Biochemist: The target is an anti-sigma factor antagonist from an unclassified Streptomyces: MPREPVSPAQQIHVYETAGRTVVQLHGEIDIAVVLRVTAEMDAAINRPNTDVVVDLGPVEFLDCSGLGLLCRARRRAEERGGRLTLVCPHPRIRRMLRIVELDRVFAVTSTVDEALGVRTPAS

The starting minibinder is: PPPPWAFLDAAGKQRVLEALRPIYRSGEARFKRKLRAAKSPATKAEIRQDIIALRRIHEDFMEDVLAP

Predicted complex (target, then binder):
């Protein structure tokens, strides 16, 4: 039997707000999930709003393949003249970004509201 | 756009490679646990393929770190 159909909605949710496309990821972002969600991520980045927010709030785990997905998403957003902001409230994931020097590559906030610039930034 | 780590010198790139190793090993260990818990041969085969794919992603990531 082949593997289950790709793109279970519970791992990725895409919506638009305040002139931005928000891509929310859920759960364990490992190689199996990355292979399933890359097309939806690419489609989200191709929407008319070229600025993209990737929300890692509901993420429970991230590995090398997850980091690769984020780097791909950033590159694609920049190719369209936009930018990518990460929302990451998780100290463990923020440390992972820092030790691999991606905290200097990504704009990172703790909340979606901070990424959108509509509300007071968290202190 | 330039490769993500193009701003680093050789020593910085080496530090990133060293930092990636435990991240890879954590992901691999999770999949090895899933492999041990899996009951069917078909599920075991899928997990083995995922472990191979993760290893290849890690190798590609290291190449990207080293890219000038």
């Amino acid at each position: 039997m082949p593997r289950e159909p790709v793109s279970p909605a519970q791992q990725i949710h895409v919506y638009e707000t305040a002139g931005r496309t928000v891509v929310q990821l859920h759960g364990e972002i490992d190689i199996a999930v990355v292979l399933r969600v890359t097309a939806e991520m690419d489609a989200a980045i191709n929407r008319p709003n070229t600025d993209v927010v990737v929300d890692l709030g509901p993420v429970e785990f991230l590995d090398c393949s997850g980091l690769g997905l984020l780097c791909r998403a950033r590159r694609r957003a920049e190719e369209r003249g936009g930018r990518l902001t990460l929302v990451c409230p998780h100290p463990r994931i923020r440390r992972m970004l820092r030790i691999v020097e991606l905290d200097r590559v990504f704009a990172v906030t703790s909340t979606v509201d901070e990424a959108l610039g509509v509300r007071t930034p968290a202190s | 756009p330039p490769p993500p780590w193009a701003f680093l010198d050789a020593a910085g790139k080496q530090r990133v490679l060293e930092a990636l190793r435990p991240i890879y090993r954590s992901g691999e260990a999770r999949f090895k646990r899933k492999l041990r818990a899996a009951k069917s041969p078909a599920t075991k085969a899928e997990i083995r393929q995922d472990i191979i794919a993760l290893r290849r992603i890690h190798e590609d990531f290291m190449e990207d770190v080293l890219a000038p």

Structural biologist: All the structures and binding effects we discuss come from computational prediction, not from laboratory measurement.

Biochemist: In the first round, is there any binding benefit from Pro4Trp?

Structural biologist: None. It's a large predicted liability. Pro4, in the binder's N-terminal loop, rests against target Val105, whereas the tryptophan variant can't be placed reliably on the target. The loop may need proline's rigidity or small size. The starting design remains the parent sequence.

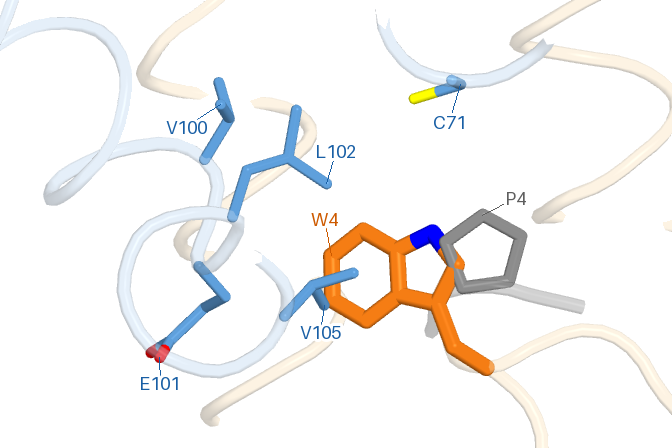
Pro4Trp overlaid on the parent's pose, with the old side chain gray, the new one orange, and target residues including Leu102 and Val105 blue. In every panel, a dashed line is a polar contact in that particular model; the text follows the consensus of the predictions, so the two can differ.

Biochemist: Is the Arg30Trp variant a stronger binder?

Structural biologist: No, it's predicted to be far weaker. Arg30, on the binder's first helix, forms a salt bridge with target Glu28 and lies against target Phe61. With tryptophan, no dependable binding arrangement emerges, plausibly because a neutral ring can't replace that charge pairing.

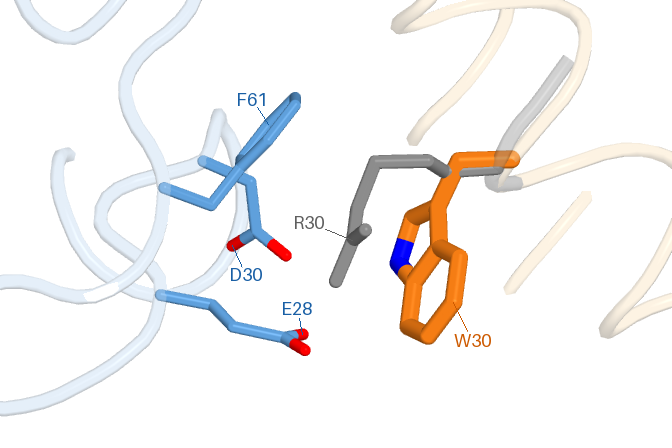
Arg30Trp overlaid on the parent's pose, beside target Glu28, Asp30 and Phe61.

Biochemist: What does Pro41Arg do to the binder's affinity for the target?

Structural biologist: It raises the predicted affinity, so Arg41 joins the parent sequence. Neither residue keeps a steady hold on the target, so direct contacts don't explain the gain. Proline lacks a backbone amide hydrogen, and replacing it might help the binder's second helix, where it sits.

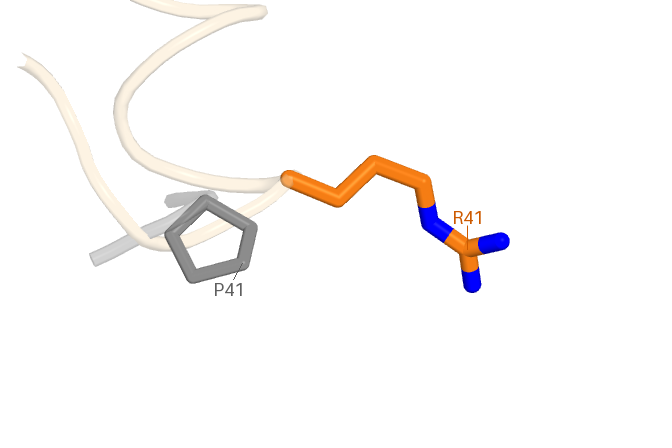
Pro41Arg, with no target residue near enough to be drawn.

Biochemist: Any benefit from Arg30Phe together with Ala42Leu?

Structural biologist: None. Predicted binding is far worse. In this parent, binder Arg30 pairs with target Glu28 and Asp30, while Ala42, on the second helix, has no lasting target contact. The variant has no trustworthy pose. I suspect the lost charge again, though the two substitutions aren't separated.

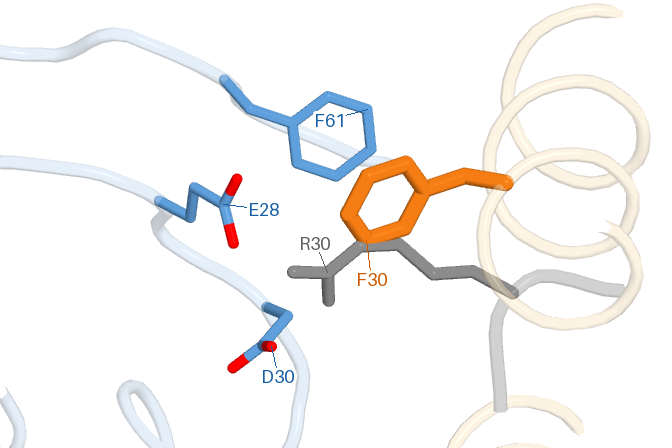
Arg30Phe beside target Glu28, Asp30 and Phe61.

Biochemist: Is the variant with Pro2Asp and Phe61Trp a stronger binder?

Structural biologist: No, it's modelled as much weaker. Loop position 2 makes no steady target contact either way. The binder's own Phe61, on the second helix, meets target Leu67 and Gly68, and tryptophan adds target Leu102. Other contacts shift, with binder Pro1 leaving target Glu79 and binder Tyr24 leaving target Cys64. The larger ring may disturb the fit, but either substitution could be responsible.

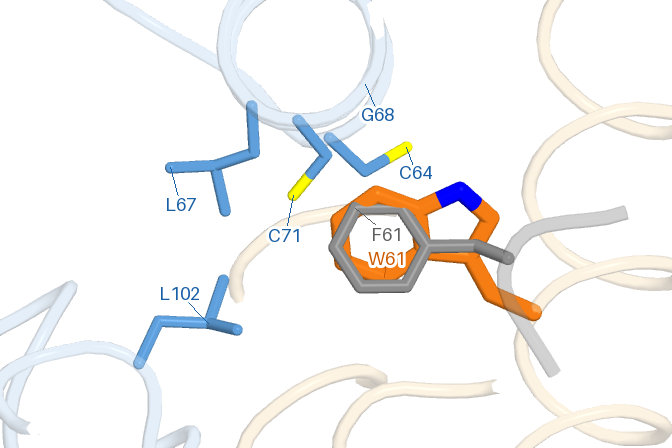
Phe61Trp among target Cys64, Leu67, Gly68, Cys71 and Leu102.

Biochemist: What does Ala19Met do to affinity?

Structural biologist: It lowers it, in the prediction. Both side chains reach from the first helix to target Ile99, so the contacts offer no clear reason. Methionine finds no new partner, and holding its flexible chain still may cost more than it returns.

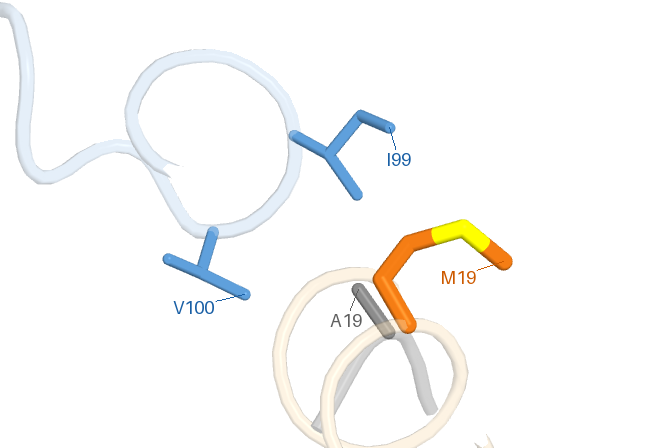
Ala19Met next to target Ile99 and Val100.

Biochemist: Any binding benefit from Tyr24Ile plus Asp50Glu?

Structural biologist: No predicted benefit, and no harm, so the parent sequence stands. On the first helix, Tyr24 leans on target Cys64, which isoleucine only grazes, though binder His58 now meets it. On the second helix, lengthening Asp50 to glutamate moves its contact from target Ile31 to Ala32. These shifts may be minor or may offset each other.

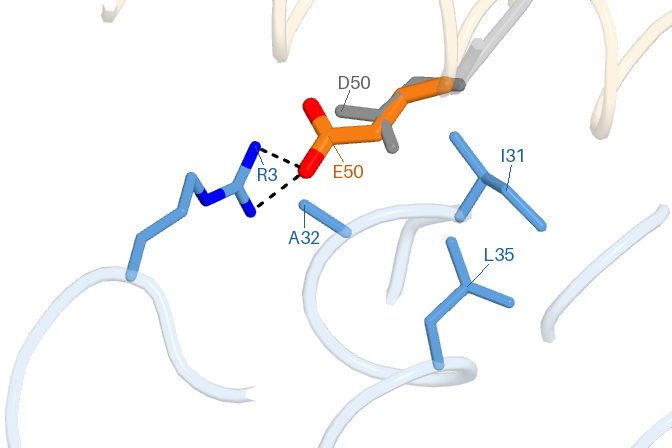
Asp50Glu with target Arg3, Ile31, Ala32 and Leu35.

Biochemist: Does Leu54Trp make a stronger binder?

Structural biologist: No, a far weaker one by prediction. Tryptophan keeps leucine's contact from the second helix to target Ile31, but binder Tyr24 loses target Cys64, and binder Phe31 loses target Asp30 and Ala32. That suggests the bulky ring pushes the neighbouring helix out of position.

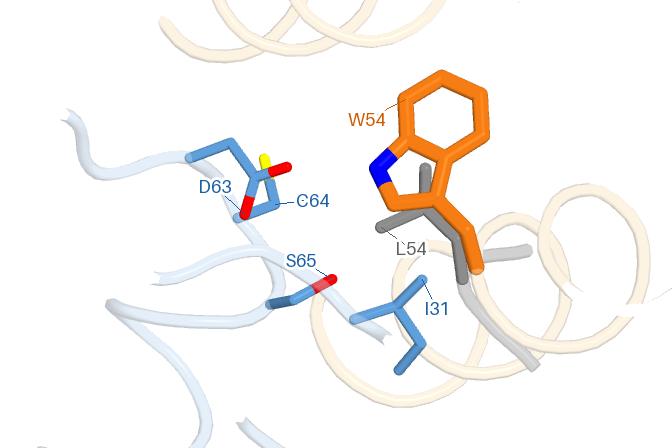
Leu54Trp near target Ile31, Asp63, Cys64 and Ser65.

Biochemist: How do Pro2Glu and Val16Leu together affect affinity?

Structural biologist: They lower the computed affinity. Glu2 only brushes target Arg74, where proline had no steady partner. Val16, on the first helix, touches target Val100 and Glu101, but leucine retains just Val100. Although the binder's loop gains contacts, its Ala19 loses target Ile99. Leucine may fit less neatly, but this round doesn't isolate it.

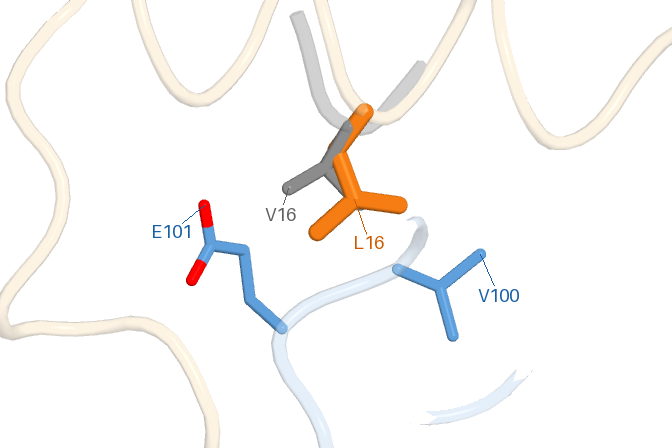
Val16Leu beside target Val100 and Glu101.

Biochemist: Any benefit from Leu54Phe?

Structural biologist: None, it's a severe predicted liability. Leucine sits against target Ile31, while the phenylalanine variant finds no convincing placement. Taken with the tryptophan result, this suggests the site has room for a branched aliphatic side chain but not a rigid aromatic ring.

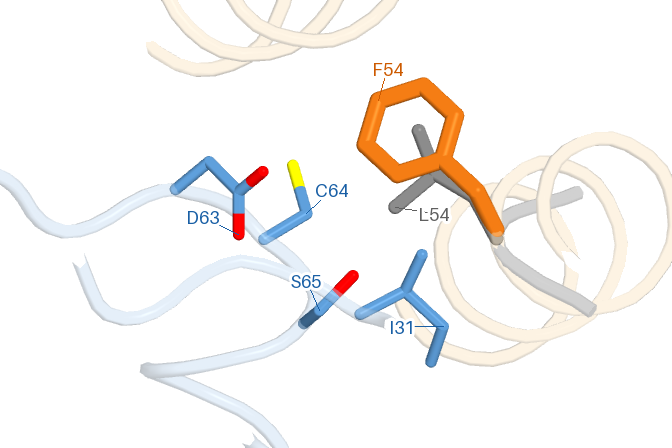
Leu54Phe with target Ile31, Asp63, Cys64 and Ser65.

Biochemist: Is the Phe31Gln variant a stronger binder?

Structural biologist: Yes, it's predicted to be stronger, and it becomes the parent sequence. Phe31, on the first helix, lies across target Asp30, Ile31 and Ala32. Glutamine keeps the Ile31 contact and hydrogen-bonds to Asp30, and binder Ile23 also reaches target Leu67. A polar side chain probably suits the edge of that carboxylate better than a greasy ring does.

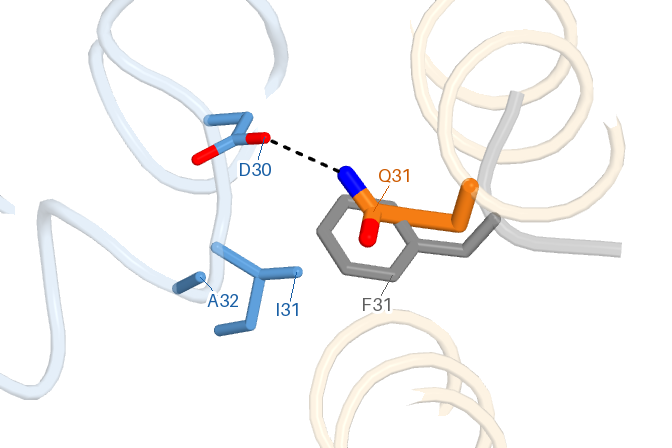
Phe31Gln beside target Asp30, Ile31 and Ala32.

Biochemist: What do Pro1Glu and Phe61Asp do to affinity?

Structural biologist: Predicted affinity falls. At the binder's tip, Pro1 touches target Arg75 and Glu79. Glutamate keeps only Arg75, and binder Pro4 slips off target Val105. Asp61 gives up phenylalanine's contacts with target Leu67 and Gly68 and scarcely reaches Cys64. A carboxylate seems ill suited to that nonpolar patch, though both substitutions may contribute.

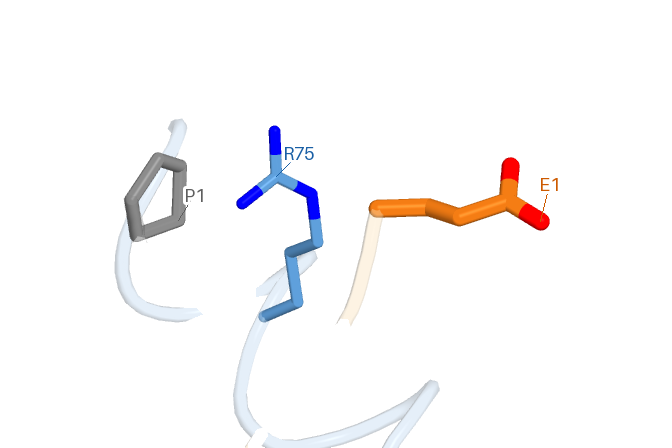
Pro1Glu near target Arg75, with the old binder overlaid on the new pose.

Biochemist: Any binding benefit from Val16Ala with Leu54Asp?

Structural biologist: None. The pair is a predicted liability. Alanine keeps target Glu101 but loses Val100. Binder Leu54 touches target Ile31, Cys64 and Ser65 in this parent. Aspartate keeps Ile31 and hydrogen-bonds to Ser65, but brings its negative charge close to target Asp63. Repulsion, reduced hydrophobic contact or both could outweigh the new bond.

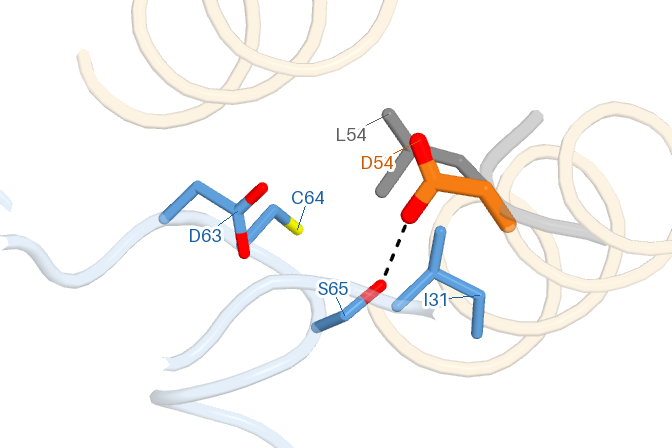
Leu54Asp among target Ile31, Asp63, Cys64 and Ser65.

Biochemist: Does the Gly27Lys variant bind more strongly?

Structural biologist: No, it's expected to bind far more weakly. Gly27, on the first helix, just skims target Phe61 and Asp63, and with lysine the binder's position becomes uncertain. An acidic neighbour might look inviting for lysine, but there is probably too little room for a long side chain.

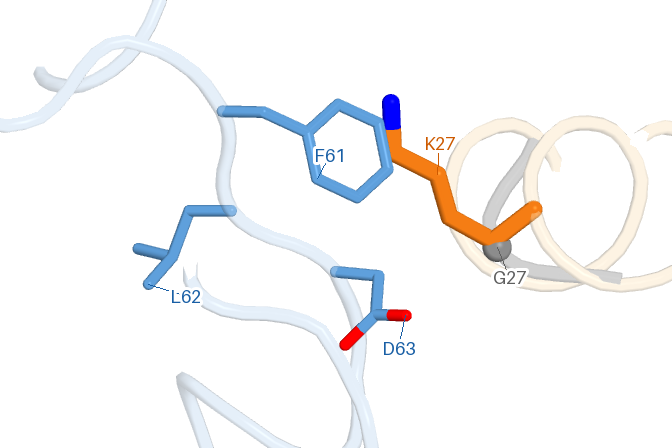
Gly27Lys overlaid on the parent's pose, by target Phe61, Leu62 and Asp63.

Biochemist: What happens to affinity with His58Tyr and Phe61Leu?

Structural biologist: It rises in the prediction, and both enter the parent sequence. Position 58, on the second helix, only grazes target Cys64 before and after. Leu61 settles against that cysteine instead of target Leu67 and Gly68, while binder Tyr24 lets go of it. Leucine may fit this nonpolar surface better, but neither substitution can take the credit alone.

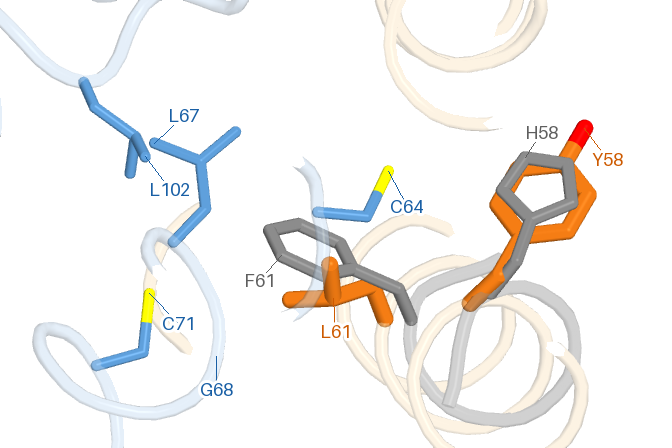
Phe61Leu and His58Tyr with target Cys64, Leu67, Gly68, Cys71 and Leu102.

Biochemist: Any benefit from Gln31Glu?

Structural biologist: Neither benefit nor harm is predicted, so Gln31 stays. Glutamate still touches target Ile31, but trades the hydrogen bond to target Asp30 for a close pairing of like charges. The contacts don't explain that tolerance, and it cautions against attributing glutamine's earlier gain to the hydrogen bond alone.

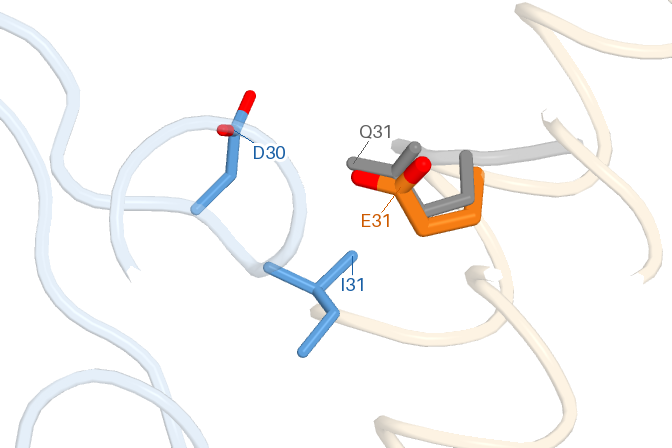
Gln31Glu next to target Asp30 and Ile31.

Biochemist: Is the Arg15Lys variant a stronger binder?

Structural biologist: No, it's modelled to bind about as well, and isn't carried forward. Neither side chain steadily engages the target from this spot on the first helix, and both are positive, so presumably little changes.

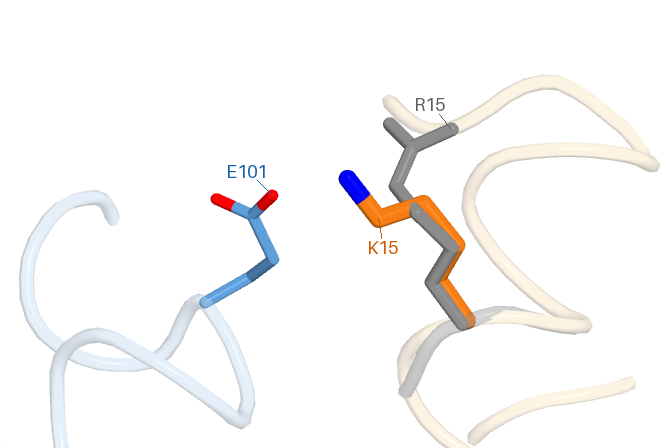
Arg15Lys with target Glu101.

Biochemist: What does Phe7Glu do to affinity?

Structural biologist: Nothing meaningful. Predicted affinity holds steady, and the parent keeps Phe7. That loop residue lies against target Arg104 and Val105, whereas glutamate has no persistent partner. Those contacts apparently contribute little.

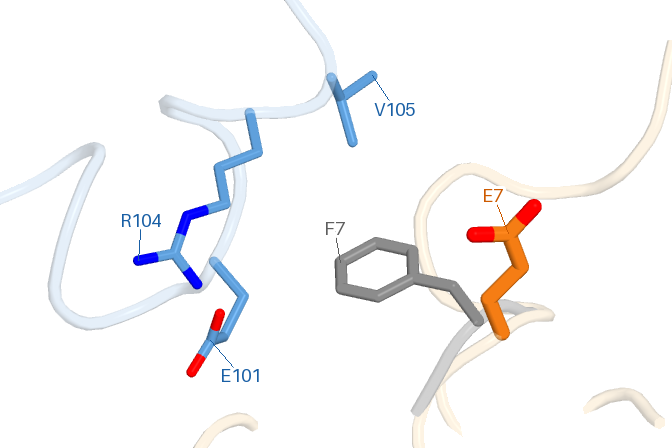
Phe7Glu near target Glu101, Arg104 and Val105.

Biochemist: Any binding benefit from Leu8Ile?

Structural biologist: No computed gain or loss, so Leu8 stays. Leucine touches target Glu101 from the binder's loop, while isoleucine merely brushes target Arg104. Like its neighbour, this position seems fairly forgiving.

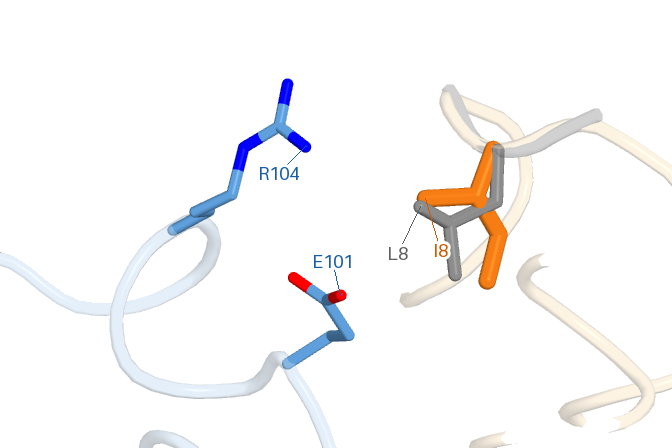
Leu8Ile beside target Glu101 and Arg104.

Biochemist: Which design ranks best overall?

Structural biologist: The one carrying Phe31Gln, Pro41Arg, His58Tyr and Phe61Leu. It has a confidently modelled interface and is predicted to bind far better than the start.

Its sequence is: PPPPWAFLDAAGKQRVLEALRPIYRSGEARQKRKLRAAKSRATKAEIRQDIIALRRIYEDLMEDVLAP

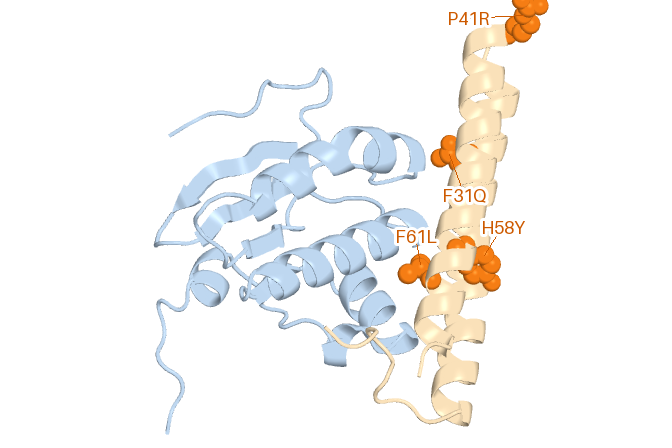
The whole final complex, with the target pale blue, the binder pale orange, and side chains that differ from the start as orange spheres.

Biochemist: So what does this target want from a binder?

Structural biologist: The predictions favor positive and polar side chains facing its acidic loop. Binder Arg30 bridges to target Glu28 and Asp30, while binder Lys34 and Gln31 also engage Asp30.

Elsewhere they favor modestly sized hydrophobic residues. On the first helix, Val16, Ala19, Leu20 and Ile23 cover the surface around target Met96, Ile99 and Val100. On the second, Leu54 meets target Ile31 and Ser65, and Leu61, favored in combination with Tyr58, meets target Cys64. In the binder's loop, Pro4 rests on target Val105 and Trp5 hydrogen-bonds to the backbone of target Val100. Away from the interface, arginine is preferred to proline at binder position 41. The roles of Trp5, Leu20, Ile23 and Lys34 rest on modelled contacts alone, while binder positions 7, 8 and 15 tolerate the substitutions tried.

The predictions argue against aromatic rings at binder positions 30 and 54, and against extra bulk at 4, 19 and 27. With less certainty, because the substitutions come in pairs, they also disfavor resizing Val16, aspartate at 54 or 61, and tryptophan at 61.